# Mutating a nanobody against precorrin-2 dehydrogenase

The target is precorrin-2 dehydrogenase from Candidatus Hakubella thermalkaliphila.

Target sequence: MAQRKVEGLVEGQASVTVISPSITRVLDALGAQGLIRIIRREYRQGDLEGAFLVISATDDEEINQAVFAEASEKGILVNVVDQPELCNFIVPSVVRRGDLVISTSTSGKCPALAKRVRKQIEKQYGLEYQEYLLLLSQAREKIKARYKTEQERGKALARVLAGIERRSDYLWEGIAASFCKSI

Starting nanobody, numbered sequentially along the chain: QVQLQESGGGLVQAGGSLRLSCAASGRDVIIVPMGWFRQAPGKEREFVTAISLSGAITNYADSVKGRFTISRDNAKNTAYLQMNSLKPEDTAVYYCAGLAVSIDDFDNPPTYWGQGTQVTVSS

Backbone model:
């Protein structure tokens, strides 16, 4: 559980420090790569100094309470996993497809539903959207170079978006297969 | 007008390496997958490798897997083919190809081909 949270923060390019007496192999590898800082011990009062936010993902309720207390005293954003009463912010469920980010939240009402919806979004918006977004970004740059007014640019972008929607069978794998098949 | 230009071919000893480049140019088009094909004397042109626009998806012919690596630099509109552990049977004219997508029409993007660059691997 803590590993998934750390991986999400690293993807967002946050400066991450992990404080735990035991570290997963994946987290240990991230520390060895210099992507995170690891402190191999239990949490101590004062460990939150200088932090912008903290996530407490322990099974020790006394530690979780102590982290919440320090964060509250210092005005630090805090999320204690599975204890909404010890949180002052919510981490949404996220789907990433390159620079396309889709997040879902039930505002804490039903995390299982948010997870289920996230999985449905993952099926609907596959990895081909990374390719589509890059294509759209490059097309937008060429539209800006070719057209002077916002109205002309808007019309041109709408045509490109509509063309991509009409060619939904040109999924990422389909585009590669079409290239090979045209040979 | 879209143009593809290969470079980096030449003569190399078996076991050696070469790096081919394919520079793409053109206004109002985006080159969306790019790839390499080759034609040995007396043989039909065959697929070697291709790479998606993002670079995240690559395909290789079985005969080159583990020896050849495709990459691309979209800022330079250039694809690269790193060829390692070259064998005499890799001797061929190598062609760059790409699908060119127009901002005016996405329905039938044409395939563009380079002129080819000779790779000769001596034993």
């Amino acid at each position: 559980m803590a590993q998934r949270k750390v991986e999400g923060l690293v993807e967002g390019q946050a400066s991450v420090t992990v404080i735990s007496p035991s570290i997963t192999r994946v987290l240990d590898a991230l520390g060895a790569q210099g992507l995170i800082r690891i402190i191999r011990r239990e949490y101590r009062q004062g460990d939150l100094e200088g932090a912008f936010l903290v996530i407490s993902a322990t099974d020790d309720e006394e530690i979780n309470q102590a982290v919440f207390a320090e964060a509250s005293e210092k005005g630090i954003l805090v999320n204690v996993v599975d204890q909404p009463e010890l949180c002052n912010f919510i981490v949404p469920s996220v789907v990433r497809r390159g620079d396309l980010v889709i997040s879902t939240s039930t505002s804490g009402k039903c995390p299982a539903l948010a997870k289920r919806v996230r999985k449905q979004i993952e099926k609907q918006y596959g990895l081909e959207y990374q390719e589509y977004l890059l294509l759209l970004s490059q097309a937008r740059e060429k539209i800006k170079a070719r057209y002077k007014t916002e109205q002309e640019r808007g019309k041109a972008l709408a045509r490109v978006l509509a063309g991509i929607e009409r060619r939904s069978d040109y999924l990422w794998e389909g585009i590669a297969a079409s290239f090979c098949k045209s040979i | 007008q879209v143009q593809l230009q290969e470079s980096g071919g030449g003569l190399v000893q078996a076991g050696g390496s070469l790096r081919l480049s394919c520079a793409a140019s053109g206004r109002d088009v985006i080159i969306v997958p790019m790839g390499w094909f080759r034609q040995a004397p007396g043989k039909e042109r065959e697929f070697v490798t291709a790479i998606s626009l993002s670079g995240a998806i690559t395909n290789y012919a079985d005969s080159v897997k583990g020896r050849f690596t495709i990459s691309r630099d979209n800022a330079k509109n250039t694809a690269y083919l790193q060829m390692n552990s070259l064998k005499p049977e890799d001797t061929a004219v190598y062609y760059c190809a790409g699908l060119a997508v127009s901002i005016d029409d996405f329905d039938n993007p044409p395939t563009y081909w380079g002129q080819g660059t000779q790779v000769t691997v001596s034993s």

The structures and the effect of every mutation are computed predictions, not measurements.

## Design 1

What does T to I at position 111, in CDR3, do?

Predicted affinity falls sharply, so the starting nanobody remains the running best. T111 only grazes target F179 and S182, and the mutant cannot be placed reliably, leaving the drop unexplained.

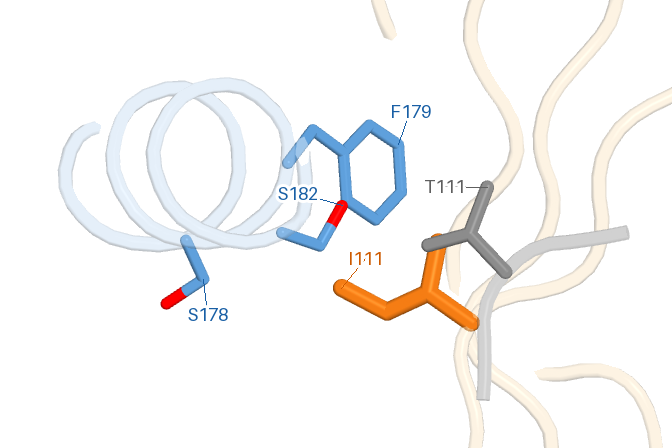
T to I at position 111 near target S178, F179 and S182, with the old side chain gray, the new one orange and target residues blue. Here and below, any dashes link polar atoms that lie close in one sampled model; some don't hold up in repeat predictions, and the text doesn't count them.

## Design 2

How does P to Y at position 110, in CDR3, fare?

Predicted affinity rises, and Y110 joins the running best. Neither residue touches the target steadily, but binder F47 now meets target A176, and binder A50 meets target I175. Replacing proline may help indirectly by letting the loop settle differently.

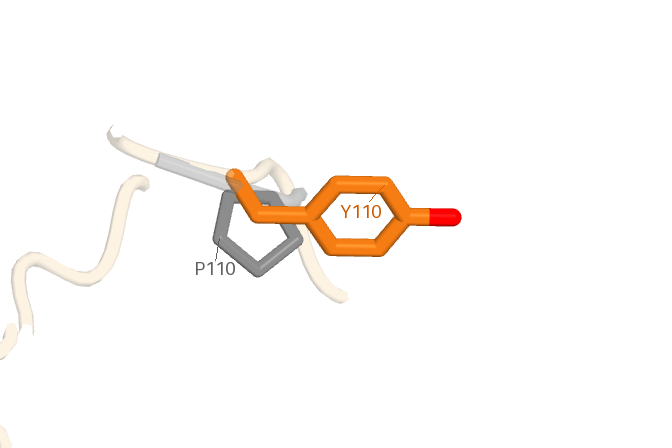
P to Y at position 110, with no target residue close enough to draw.

## Design 3

What if CDR3 takes G to D at position 98, D to G at 107 and P to H at 109?

This design scores far below the running best and is dropped. Beforehand, G98 brushes target F179, D107 forms a salt bridge with target R166, and P109 rests on target R167. The mutant's placement is uncertain, and no single mutation can be blamed.

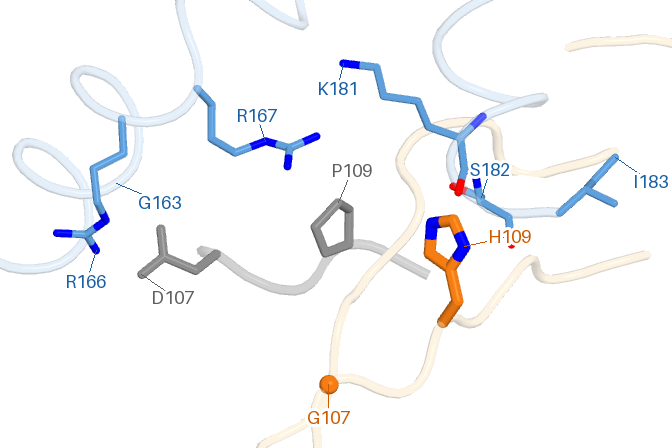
D to G at position 107 and P to H at 109, overlaid on the earlier pose near target G163, R166 and R167.

## Design 4

What follows from I to Y at position 51 and L to Y at 53 in CDR2, with V to L at 101 in CDR3?

Predicted affinity decreases steeply, and none is kept. I51 and V101 hardly reach the target, whereas L53 lies against target L134 and L135. Tyrosine might crowd that patch, but there is no dependable model of the complex to confirm it.

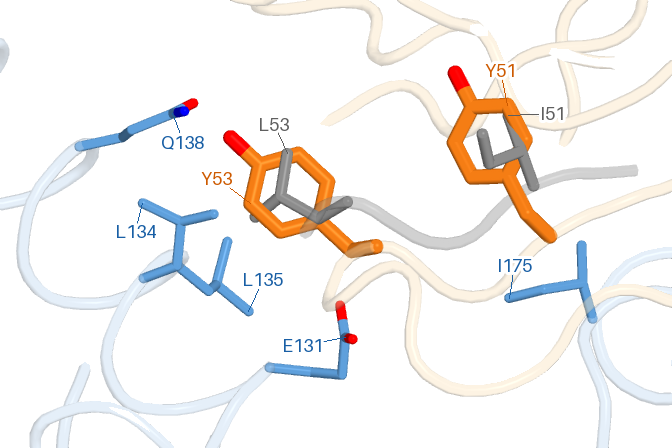
L to Y at position 53 and I to Y at 51, overlaid on the earlier pose near target L134, L135 and I175.

## Design 5

How about I to Y at position 51 with T to M at 111?

The pair scores below the running best and is discarded. Y51 finds no stable contact. In the running best, T111 touches target F179 and hydrogen-bonds to target S182; methionine lacks the hydroxyl and meets target I175 instead, which may contribute to the loss.

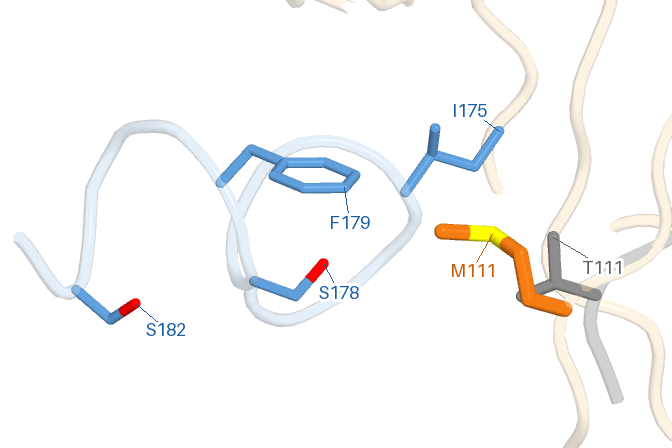
T to M at position 111, with target I175, F179 and S182.

## Design 6

What happens with D to W at position 28 in CDR1 and S to H at 52 in CDR2?

Predicted affinity is about level, so the running best stands. W28 trades a salt bridge with target R146 for packing along target K142, A145 and R146. H52 touches target E131 without serine's hydrogen bond. Added packing may offset the lost polar bonds.

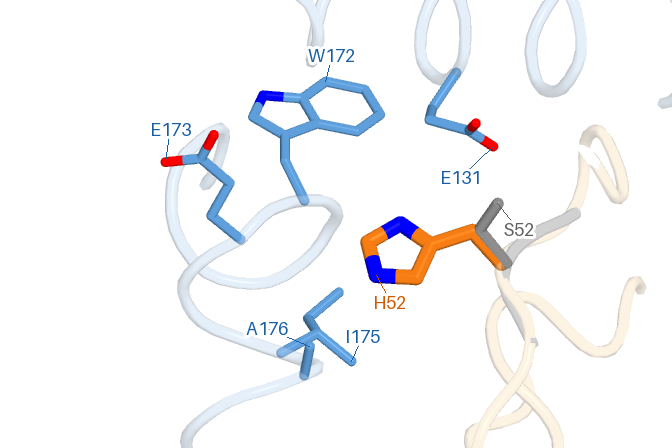
S to H at position 52, with target E131, W172 and I175.

## Design 7

Where do D to N at position 28, S to N at 54 in CDR2 and P to L at 109 lead?

Predicted affinity falls, and all are left behind. Neutral N28 loses the salt bridge to target R146, and L109 scarcely reaches target R167. Binder positions 52 and 54 both stop hydrogen-bonding to target E131. Any of these losses could matter.

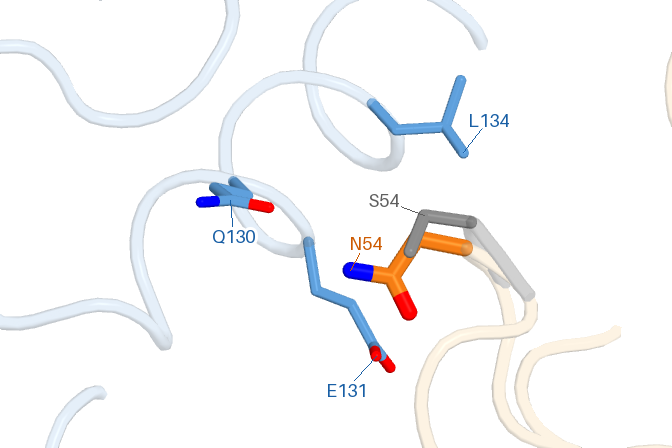
S to N at position 54, with target Q130, E131 and L134.

## Design 8

What comes of P to N at position 33 in CDR1, S to T at 54 and F to V at 106 in CDR3?

Predicted affinity increases, and all three enter the running best. N33 stays against target I175 and F179 and adds a hydrogen bond to target S178. T54 preserves the bonds to target E131 and, with its extra methyl, also reaches target L134. The smaller V106 gives up target L135 but retains V160, G163 and I164. The credit cannot be divided among them.

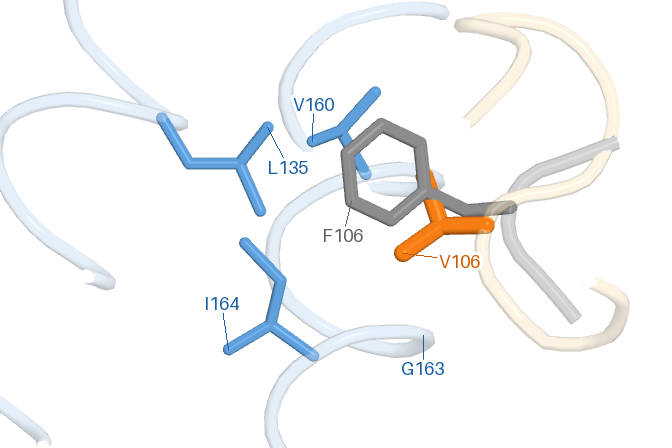
F to V at position 106, with target L135, V160, G163 and I164.

## Design 9

What is the effect of G to E at position 26, in CDR1?

Predicted affinity is essentially unchanged, and glycine stays. Both residues merely skim target K142, so the added negative charge finds no salt bridge.

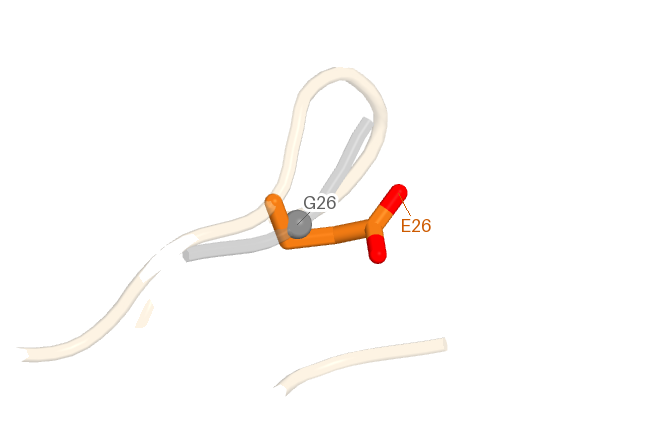
G to E at position 26, with no target residue near enough to show.

## Design 10

How do M to F at position 34 in CDR1 and D to S at 107 perform?

The design scores above the running best and replaces it. Position 34 remains at the fringe of target F179. S107 exchanges the salt bridge to target R166 for a hydrogen bond and sits against target G163, while binder V32 and N33 gain contacts with target Y170. Either mutation might allow this closer fit.

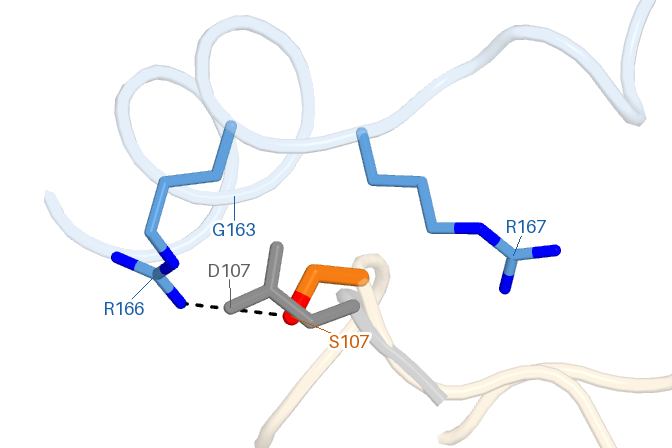
D to S at position 107, with target G163, R166 and R167.

## Design 11

What does S to R at position 52 bring?

Predicted affinity falls a long way, so serine is retained. Arginine forms a salt bridge with target E131 and bonds to the backbone of target L171 and E173. However, binder N33 loses its hydrogen bonds to target Y170 and S178, suggesting that the long side chain disturbs the neighboring loop's fit.

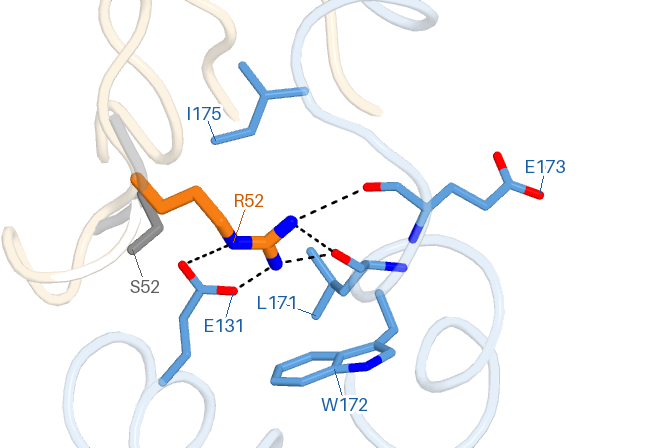
S to R at position 52, with target E131, L171 and E173.

## Design 12

What about A to F at position 50 in CDR2 with I to Y at 103 in CDR3?

Together they score far below the running best, and neither is kept. F50 meets target A176 and F179 instead of I175, while Y103 leaves target A139 and reaches R146. Binder V32 loses target Y170 and L171, so the added bulk may displace CDR1.

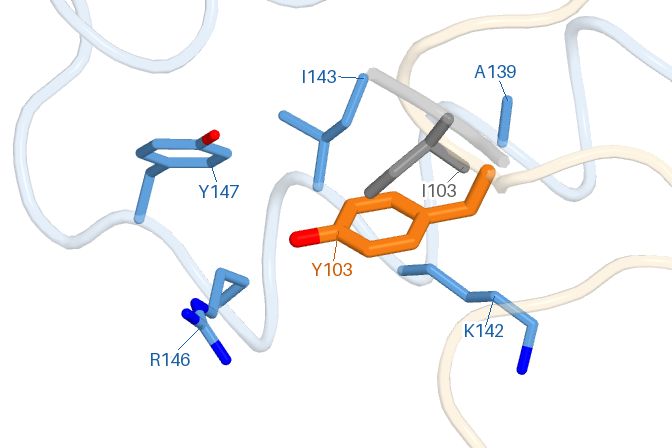
I to Y at position 103, with target A139, K142, I143 and R146.

## Design 13

How does the nanobody respond to L to W at position 53, T to S at 54 and V to F at 106?

Predicted affinity decreases greatly, and the running best holds. W53 shifts from target L134 toward Q138, S54 lacks threonine's packing, and F106 loses a backbone hydrogen bond to target Y170. This design cannot separate their effects.

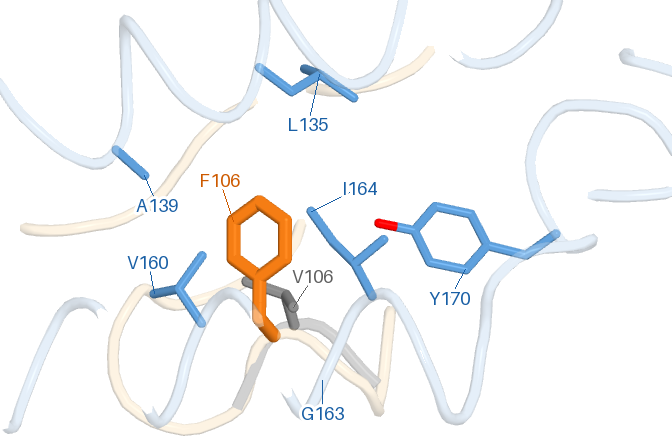
V to F at position 106, with target A139, V160, I164 and Y170.

## Design 14

What results from V to A at position 29 in CDR1 and L to F at 53?

Predicted affinity decreases, and both are set aside. F53 keeps leucine's contacts and adds target Q138, but A29 loses the backbone hydrogen bond to target K142. Binder V32 and N33 also lose contacts with target Y170, and these losses plausibly outweigh the extra packing.

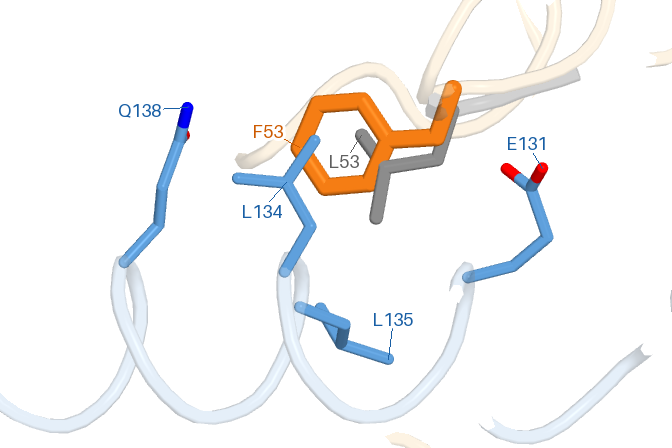
L to F at position 53, with target L134, L135 and Q138.

## Design 15

What if D to F at position 28 accompanies S to N at 52 and L to I at 53?

The combination scores below the running best and is not adopted. F28 cannot form the salt bridge to target R146. N52 still hydrogen-bonds to target E131, but the backbone bonds from binder positions 53 and 54 disappear, perhaps because isoleucine branches close to the main chain.

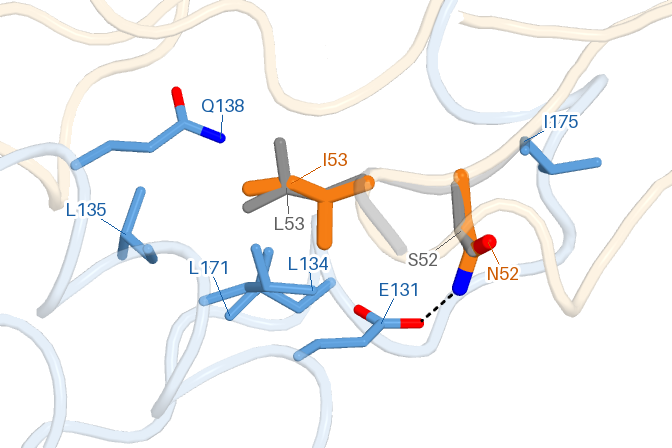
L to I at position 53 and S to N at 52, with target E131, L134, L135 and I175.

## Design 16

How do T to S at position 54, I to Y at 103 and S to D at 107 turn out?

Predicted affinity falls, leaving the running best in place. S54 loses target L134, Y103 has the same neighbors as isoleucine, and D107 regains its salt bridge with target R166. Elsewhere, binder V29 and D104 lose their bonds to target K142 and R146 respectively, which may add to the cost.

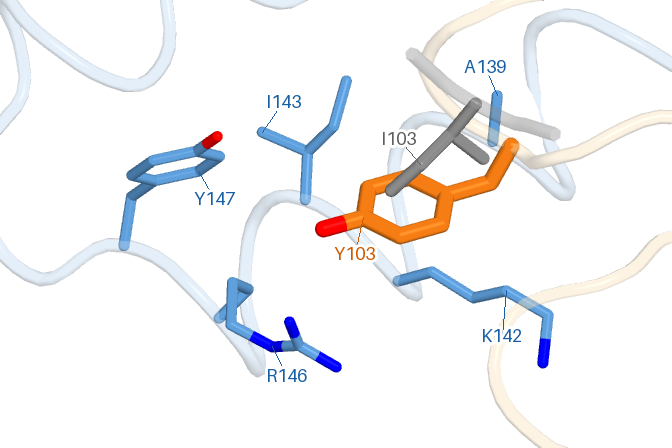
I to Y at position 103, with target A139, K142 and I143.

## Design 17

What does L to W at position 53 do alone?

Predicted affinity falls sharply, and leucine stays. Tryptophan touches target L134 and Q138 but loses target L135 and the backbone hydrogen bond to target E131. Its large ring probably fits this helical surface poorly.

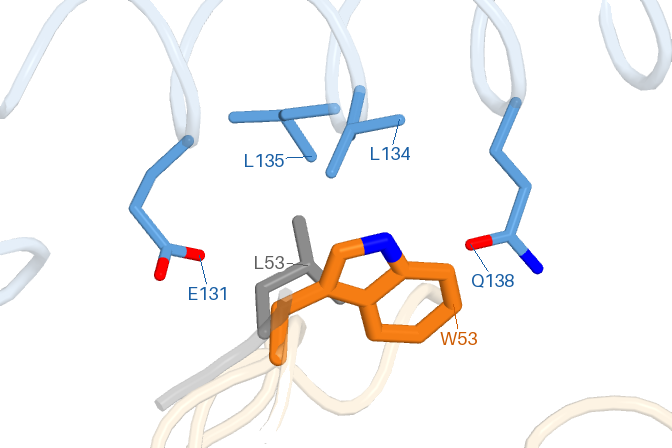
L to W at position 53, with target E131, L134, L135 and Q138.

## What this target wants from a binder

Design 10 is the overall best, carrying N33, F34, T54, V106, S107 and Y110. It scores far above the starting nanobody, and its interface is predicted with moderate confidence.

Final sequence: QVQLQESGGGLVQAGGSLRLSCAASGRDVIIVNFGWFRQAPGKEREFVTAISLTGAITNYADSVKGRFTISRDNAKNTAYLQMNSLKPEDTAVYYCAGLAVSIDDVSNPYTYWGQGTQVTVSS

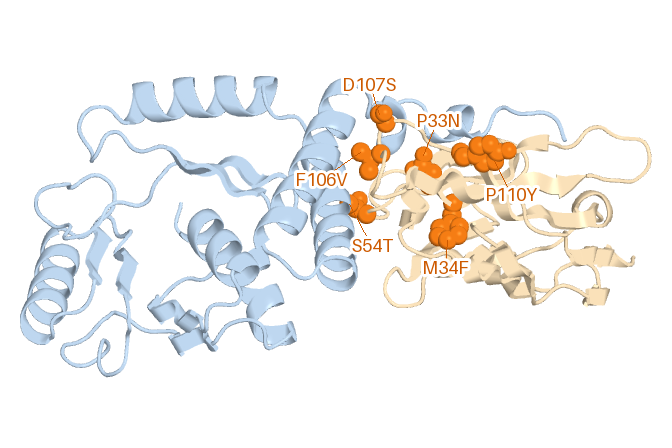
The final complex, with the target pale blue, the binder pale orange and side chains that differ from the start as orange spheres.

In CDR2, the predictions favor small hydroxyl side chains, S52 and T54, bonding to target E131, with leucine at 53 against target L134 and L135. In CDR1, they favor aliphatic I30 and V32 for packing, the V29 backbone bonded to target K142, and polar N33 reaching target Y170 and S178.

In CDR3, the favored design places aliphatic I103 against target A139 and I143, and V106 against target V160 and I164, followed by a small, polar S107. Acidic binder residues D28, D104 and D105 pair with target arginines. Y110 helps without steady contact and is the only gain isolated by a single mutation; the others are supported only in combination.

The predictions argue most clearly against arginine at binder position 52, tryptophan at 53 and isoleucine at 111. Every design that replaces L53 or puts tyrosine at 103 also scores below the running best, though mostly alongside other mutations. A new salt bridge or larger ring appears to be a poor trade when it costs existing hydrogen bonds across the interface.